# Minibinder design against Rhodobacterales Pal

The target was the peptidoglycan-associated lipoprotein Pal from Rhodobacterales.

Target sequence: MLFAANQTTLSGDARAVLARQAEWLNKHGNFSAVVQGHAEETGTREYNLALGARRASAVQEYLVAQGVSSDRIRTLSFGKERPAEICSNESCYAQNRRAVTVVSDTGAGT

Starting binder: SFESALEALDEFARANGGRIPIDSLDFGRESSNQRSFLAGLSPETRAAIQAAVEKRRARVPSGILSRADFLEFRAEVLEALR

Predicted complex (target, then binder):
């Protein structure tokens, strides 16, 4: 899901996606999640690393509020180091302002 | 089971706007419940599964697969397991 520039606030659309993710995680208890936070290419490496971390935390907090056990969720920040697309325009930068929920079968519920 | 994990990931893709991160397909990583399953396969079968992942990773630099790409991956993996 996507964020506005320099924002960690979850939009209504982002919340709807995360609610479906949480429902899925609650149904599939053997899976856990790593939330990967990203930022656009503008700004310093350190700034974007911190922004990615805050984005991942915002997602984690919402998933926990939806009933997902906090021990099934980890966060990770890539900052600007894993762009979805290498950018020269605002449309592309918007695609890198994101958090990605990577679900994996870790055997948590087994 | 490995097959039920693949079915759950298809459900995730459907819940996630038709997209699934390719890193969810890294069954060989240390934290994966499927790591021992993969270790028990023949080297040829393990290599085929890994090649299917890497083929998609090279094709999708964003690291986000469409559901269609995931279903193609699943078909290749299930065929390799036969």
């Amino acid at each position: 899901m996507l964020f506005a520039a320099n924002q960690t606030t979850l939009s209504g659309d982002a919340r709807a996606v995360l609610a479906r993710q949480a429902e899925w995680l609650n149904k599939h208890g053997n899976f856990s999640a790593v939330v990967q936070g990203h930022a656009e290419e503008t700004g310093t490496r350190e700034y974007n690393l911190a922004l990615g971390a805050r984005r991942a935390s915002a997602v984690q907090e919402y998933l926990v509020a939806q009933g997902v056990s906090s021990d099934r969720i980890r966060t990770l920040s890539f900052g600007k180091e894993r762009p979805a697309e290498i950018c020269s325009n605002e449309s592309c930068y918007a695609q890198n302002r994101r958090a990605v929920t990577v679900v994996s079968d870790t055997g948590a519920g087994t | 089971s490995f097959e039920s994990a693949l079915e759950a990931l298809d459900e995730f893709a459907r819940a996630n706007g038709g997209r699934i991160p390719i890193d969810s397909l890294d069954f060989g990583r240390e934290s994966s419940n499927q790591r021992s399953f993969l270790a028990g396969l023949s080297p040829e079968t393990r290599a085929a599964i890994q090649a299917a992942v890497e083929k998609r990773r090279a094709r999708v630099p964003s690291g986000i697969l469409s559901r269609a790409d995931f279903l193609e991956f699943r078909a290749e993996v299930l065929e390799a397991l036969r």

All structures and effects on binding were computed, not measured.

## Round 1

With p.Phe12Ala, predicted affinity decreased sharply. In the parent's first helix, Phe12 lay against Pal's Gln21, Trp24 and Val103. The variant could not be placed reliably, suggesting that a methyl group left too much of this largely hydrophobic patch uncovered.

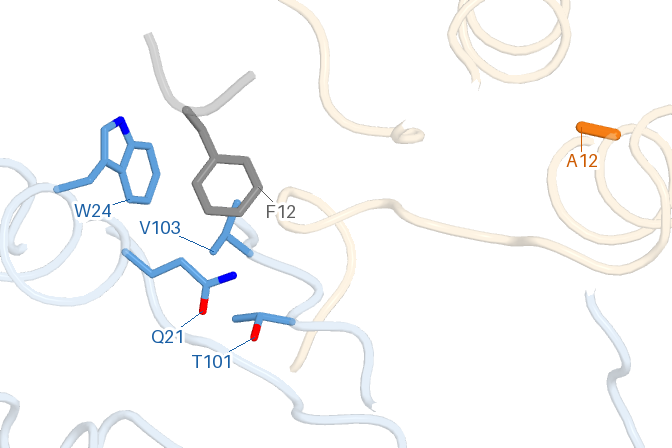
p.Phe12Ala overlaid on the parent's pose, with the old side chain gray, the new one orange, and Pal's Gln21, Trp24 and Val103 blue. The close-ups each come from a single predicted structure, whose polar contacts are dashed; some don't hold up in repeat predictions, and the text doesn't count them.

## Round 2

p.Leu9Ala also caused a large decrease in predicted affinity. Leu9, on the same helix, had rested on Pal's Phe31. No dependable binding mode emerged, probably because alanine was too short to maintain that nonpolar contact.

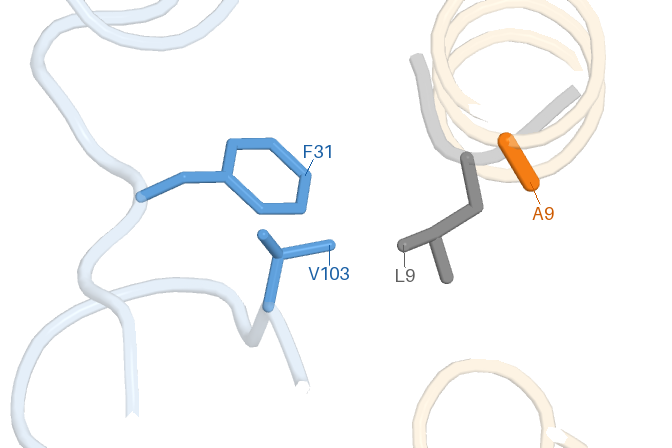
p.Leu9Ala beside Pal's Phe31 and Val103.

## Round 3

Predicted affinity decreased with p.Ala8Leu + p.Ser31Asp. Leu8 kept alanine's backbone hydrogen bond to Pal's Trp24 and its contacts with His28 and Phe31, gaining no new partner. Binder loop residue 31 went from grazing Pal's Asp105 and Thr106 to a salt bridge with Arg74. These contacts did not explain the decrease.

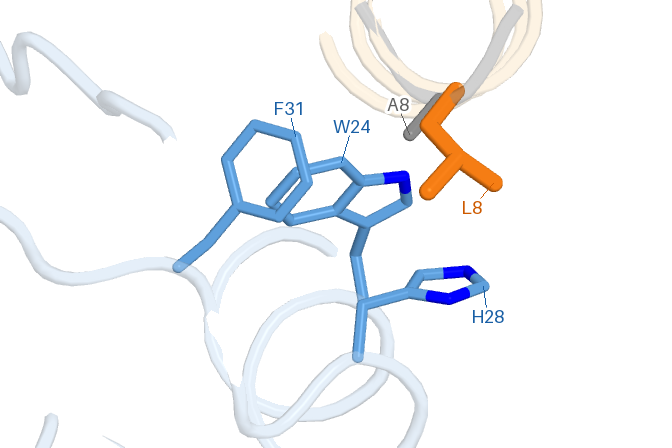
p.Ala8Leu with Pal's Trp24, His28 and Phe31.

## Round 4

p.Phe12Gln + p.Arg29Val decreased predicted affinity steeply, leaving the binder's position uncertain. A polar amide replaced the ring, and valine could not supply the side-chain hydrogen bond from loop residue Arg29 to Pal's Ser104. Either could have contributed.

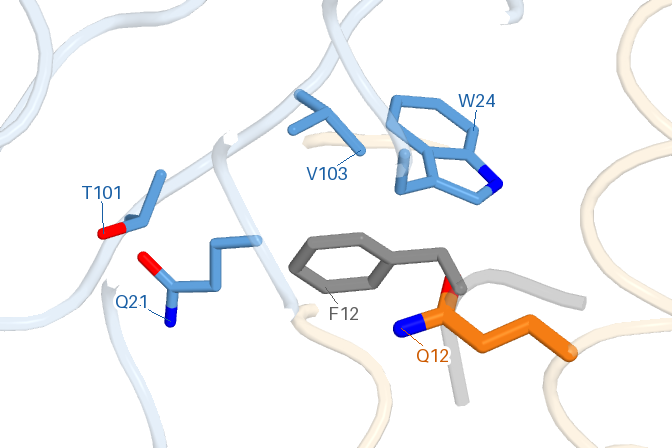
p.Phe12Gln superimposed on the parent's pose, near Pal's Gln21, Trp24 and Val103.

## Round 5

For p.Leu9Val + p.Ser31Ala, predicted affinity decreased. The shorter Val9 only brushed Pal's Trp24 and Phe31, while Ala31, like serine, stayed marginal to Pal's Asp105 and Thr106. Lost reach at position 9 was the likelier cause, though it was not isolated.

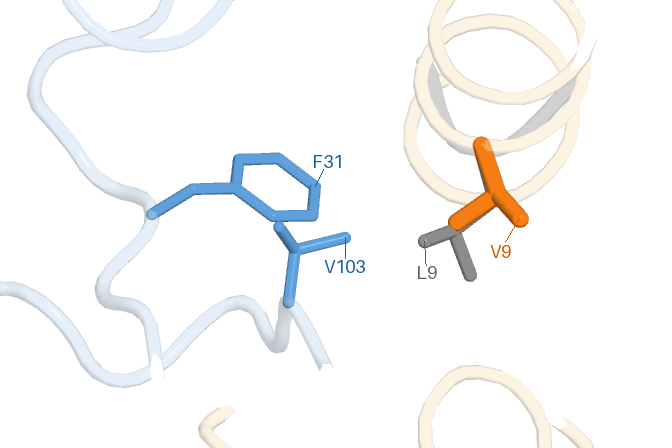
p.Leu9Val near Pal's Phe31 and Val103.

## Round 6

p.Ala5Ile + p.Gly17Asp + p.Gln34Thr increased predicted affinity, and this variant became the parent. In the first helix, Ile5 settled against Pal's Asp105, which alanine had only skimmed. Loop residue Asp17 formed a salt bridge with Pal's Arg20, where glycine had made no stable contact. In the second helix, Thr34 gave up glutamine's hydrogen bond to Asp105. The added packing and charge pairing plausibly outweighed that loss.

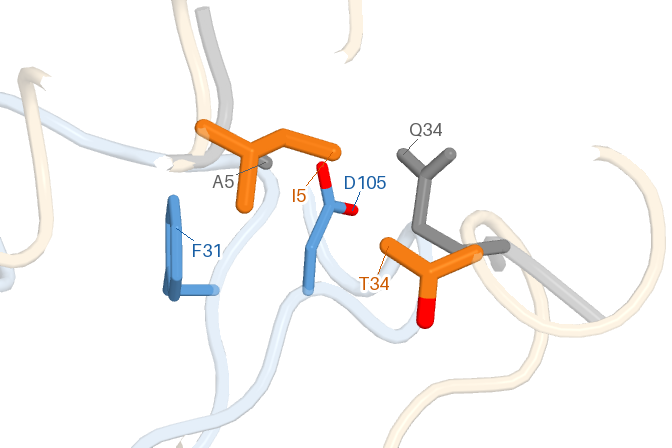
p.Ala5Ile + p.Gln34Thr with Pal's Phe31 and Asp105.

## Round 7

Predicted affinity decreased after p.Phe12Leu. Leucine still reached Pal's Trp24 and Val103 but missed Gln21, and binder residues Leu9, Pro21 and Ser24 also lost packing. Hydrophobicity alone seemed insufficient, and the flat ring may have helped seat the surrounding interface.

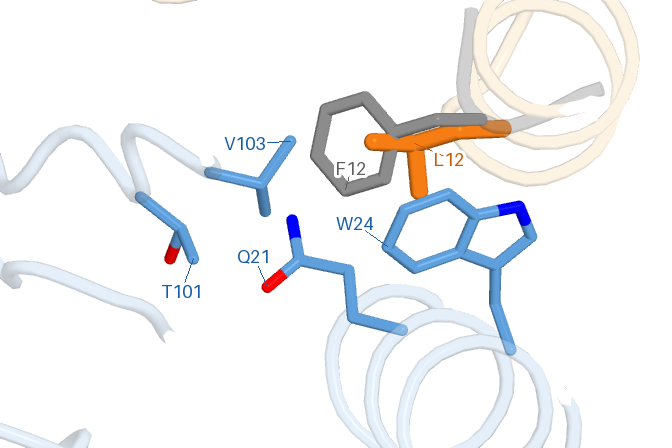
p.Phe12Leu among Pal's Gln21, Trp24 and Val103.

## Round 8

An increase in predicted affinity followed p.Glu3Arg + p.Asp23Glu, and both mutations were carried forward. Position 3, in the first helix, had no lasting contact before or after. Loop residue 23 stayed on Pal's Val102 but lost its hydrogen bond to Gln36. Elsewhere, binder Ala15 gained packing on Pal's Arg20, and Ser31 took over from Asn33 in hydrogen bonding to Pal's Asp105. Any benefit may therefore have been indirect.

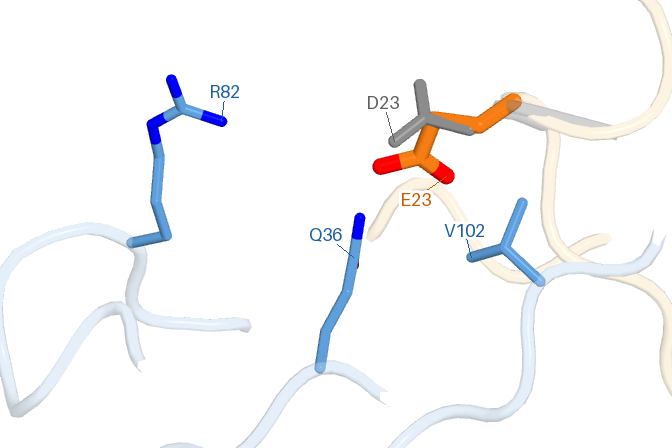
p.Asp23Glu beside Pal's Gln36, Arg82 and Val102.

## Round 9

p.Ala8Trp + p.Glu11Lys produced a large decrease in predicted affinity, with no trustworthy model of the complex. Tryptophan may have crowded alanine's site against Pal's Trp24, His28 and Phe31. Glu11, on the same helix, had formed a salt bridge with Pal's Lys27 and a hydrogen bond to His28, so lysine probably introduced repulsion.

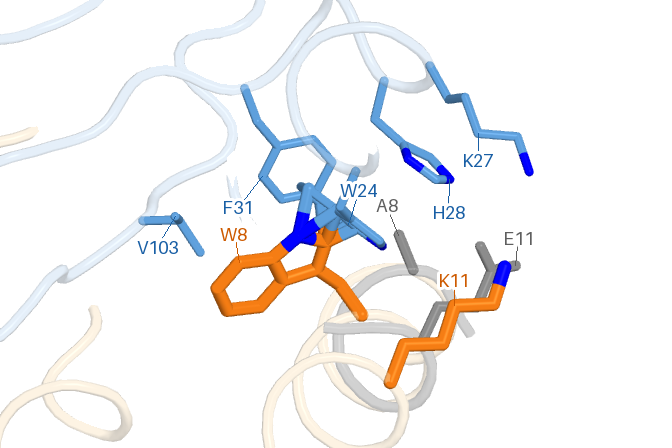
p.Ala8Trp + p.Glu11Lys facing Pal's Trp24, Lys27, His28 and Phe31.

## Round 10

Predicted affinity decreased greatly with p.Ile5Leu + p.Phe12Met + p.Glu23Lys. The parent's residues at these positions had touched Pal's Asp105, the Trp24 patch and Val102, respectively, but the variant's placement was unresolved. Trading the ring for flexible methionine was a plausible cause, though inseparable from the other mutations.

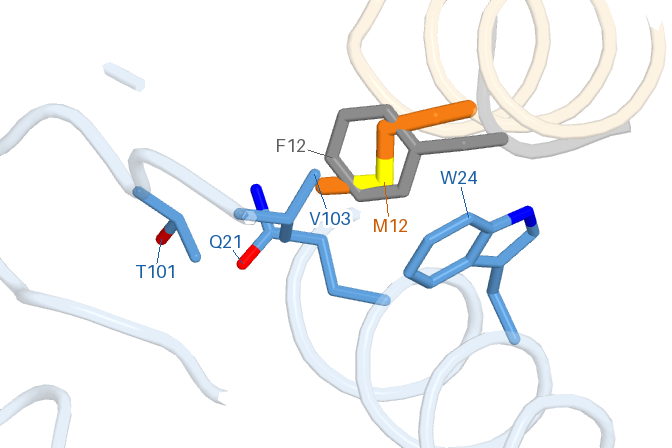
p.Phe12Met with Pal's Gln21, Trp24 and Val103.

## Round 11

p.Ile5Met + p.Glu30Asp + p.Ser31Ala decreased predicted affinity. Met5 preserved the contact with Pal's Asp105, but both loop positions disengaged. The shorter Asp30 lost glutamate's salt bridge to Pal's Arg74 and its packing on Ser104 and Thr106. Ala31 lost serine's hydrogen bond to Asp105 and its packing there and on Thr106. This loosened loop probably explained the result.

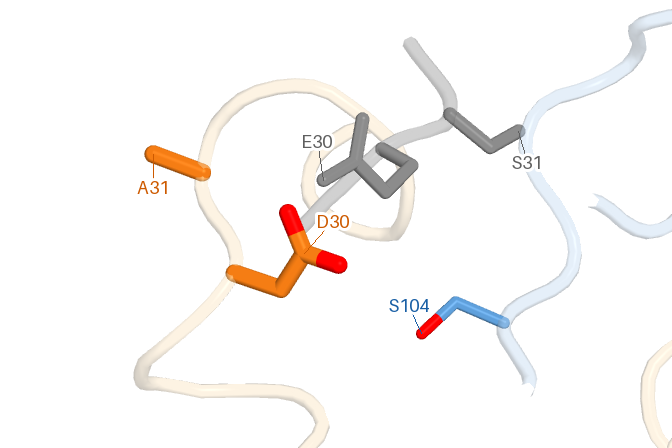
p.Glu30Asp + p.Ser31Ala near Pal's Ser104, with the parent overlaid on the new pose.

## Round 12

With p.Phe12Lys + p.Asn16Tyr, predicted affinity decreased heavily and no credible arrangement was found. Lysine put a charge where the ring had met Pal's Trp24 and Val103, likely a poor match. Bulky tyrosine may also have disrupted the hydrogen bond from loop residue Asn16 to Pal's Gln21.

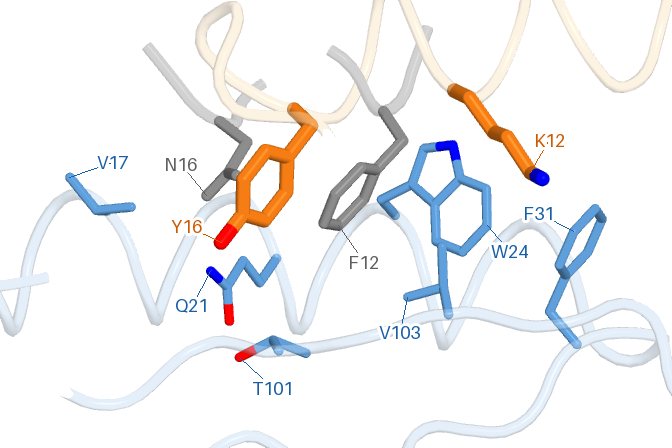
p.Phe12Lys + p.Asn16Tyr laid onto the parent's pose, near Pal's Val17, Gln21, Trp24 and Val103.

## Round 13

p.Asn16Ser led to a decrease in predicted affinity. Serine retained the hydrogen bond to Pal's Gln21, so the local contact offered no explanation. Farther away, binder Ser31 and Thr34 lost hydrogen bonds to Pal's Asp105 while Asn33 gained one, hinting at a small repositioning.

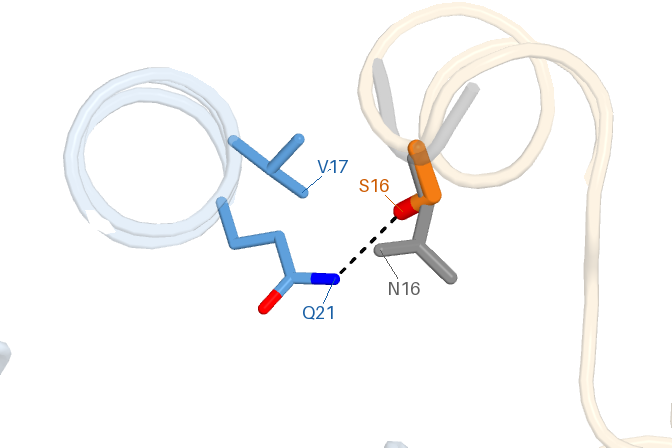
p.Asn16Ser beside Pal's Val17 and Gln21.

## Round 14

Predicted affinity decreased markedly with p.Leu9Trp. Tryptophan still lay on Pal's Phe31, but binder Glu30 lost its salt bridge to Pal's Arg74, and the hydrogen bonds around Asp105 rearranged. Together with the alanine and valine variants, this suggested a site sized for leucine.

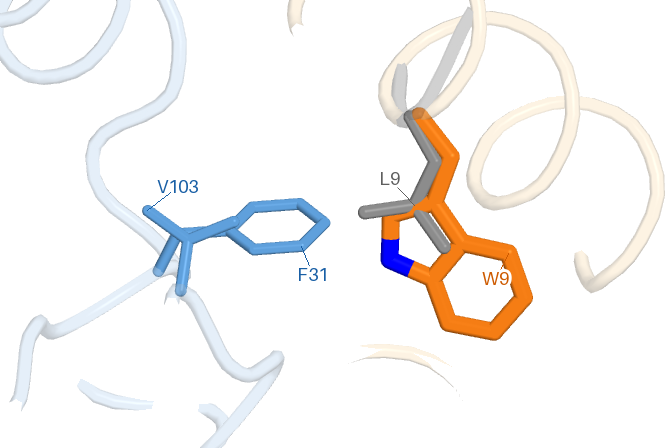
p.Leu9Trp with Pal's Phe31 and Val103.

## Round 15

p.Ile5Asp + p.Pro21Gly decreased predicted affinity. Asp5 touched Pal's Phe31 and Asp105, bringing two negative charges close together. In the binder's first strand, Pro21 had covered Pal's Val100 and Val102, whereas glycine only grazed Val100. Repulsion and lost nonpolar packing could both have mattered.

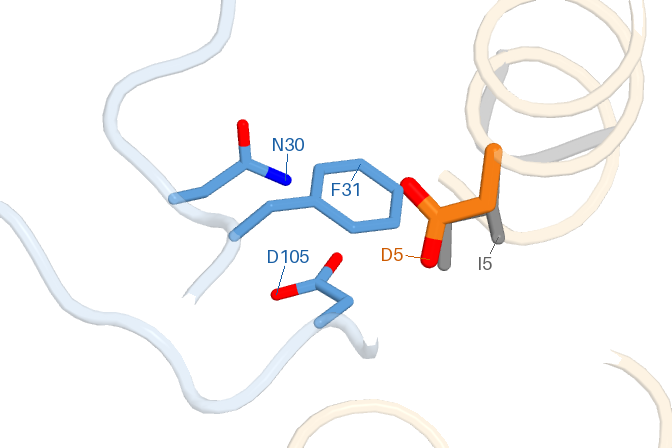
p.Ile5Asp near Pal's Asn30, Phe31 and Asp105.

## Round 16

Predicted affinity increased with p.Glu30Tyr, which joined the parent. Tyrosine gave up the salt bridge to Pal's Arg74 and lay against Ser104 and Asp105, where glutamate had touched Ser104 and Thr106. Binder Ser31 now bonded backbone to backbone with Asp105, while the earlier hydrogen bonds from Ser31 and Thr34 disappeared. A broad, neutral ring apparently suited this strand end better than an acid.

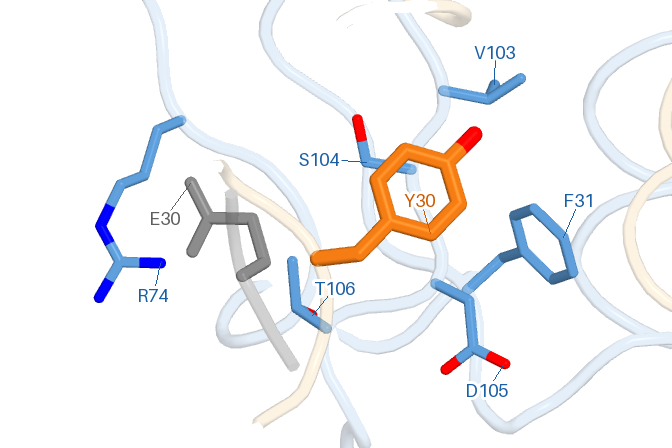
p.Glu30Tyr with Pal's Arg74, Ser104, Asp105 and Thr106.

## Round 17

p.Phe12Trp + p.Asp17Leu + p.Tyr30Gln brought a large decrease in predicted affinity. Trp12 kept phenylalanine's partners and added Pal's Thr101, but binder Leu9 and Ser24 lost their packing, perhaps displaced by the larger ring. Leu17 exchanged the salt bridge to Pal's Arg20 for contact with Val17. Gln30 kept tyrosine's partners with less surface. No single mutation could be held responsible.

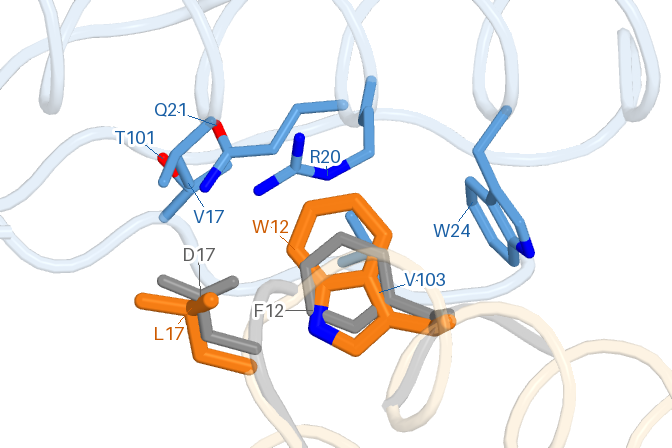
p.Phe12Trp + p.Asp17Leu among Pal's Val17, Arg20, Gln21, Trp24, Thr101 and Val103.

## The final design

The best design came from round 16 and carried p.Glu3Arg + p.Ala5Ile + p.Gly17Asp + p.Asp23Glu + p.Glu30Tyr + p.Gln34Thr. Its predicted affinity was far above the starting binder's, and its interface was modelled with confidence.

Final binder: SFRSILEALDEFARANDGRIPIESLDFGRYSSNTRSFLAGLSPETRAAIQAAVEKRRARVPSGILSRADFLEFRAEVLEALR

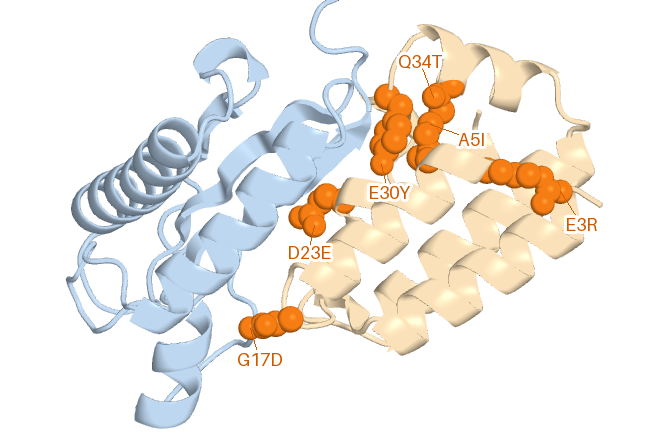
The final complex, with Pal pale blue, the binder pale orange, and side chains that differ from the start as orange spheres.

## What the predictions favored

The predictions favored a closely fitted hydrophobic core on the binder's first helix: Phe12 against Pal's Gln21, Trp24 and Val103, and Leu9 against Phe31. Every variant that changed either position fared worse, whether the replacement was smaller or larger. Single mutations also supported Asn16 beside Pal's Gln21 and aromatic Tyr30 along Ser104 and Asp105.

Evidence from combined mutations was less direct. It favored a small residue at binder position 8, isoleucine at 5, and acids at 11 and 17 opposite Pal's Lys27 and Arg20. It also supported keeping Pro21 over Pal's Val100 and Val102, and Ser31 beside Asp105. Binder Ser24 on Pal's Val103 and Ile64 on Val100 completed the interface but were never varied.

The changes to avoid were resizing the core side chains, stripping packing from the strand and loops, and placing like charges next to Pal's Lys27 or Asp105.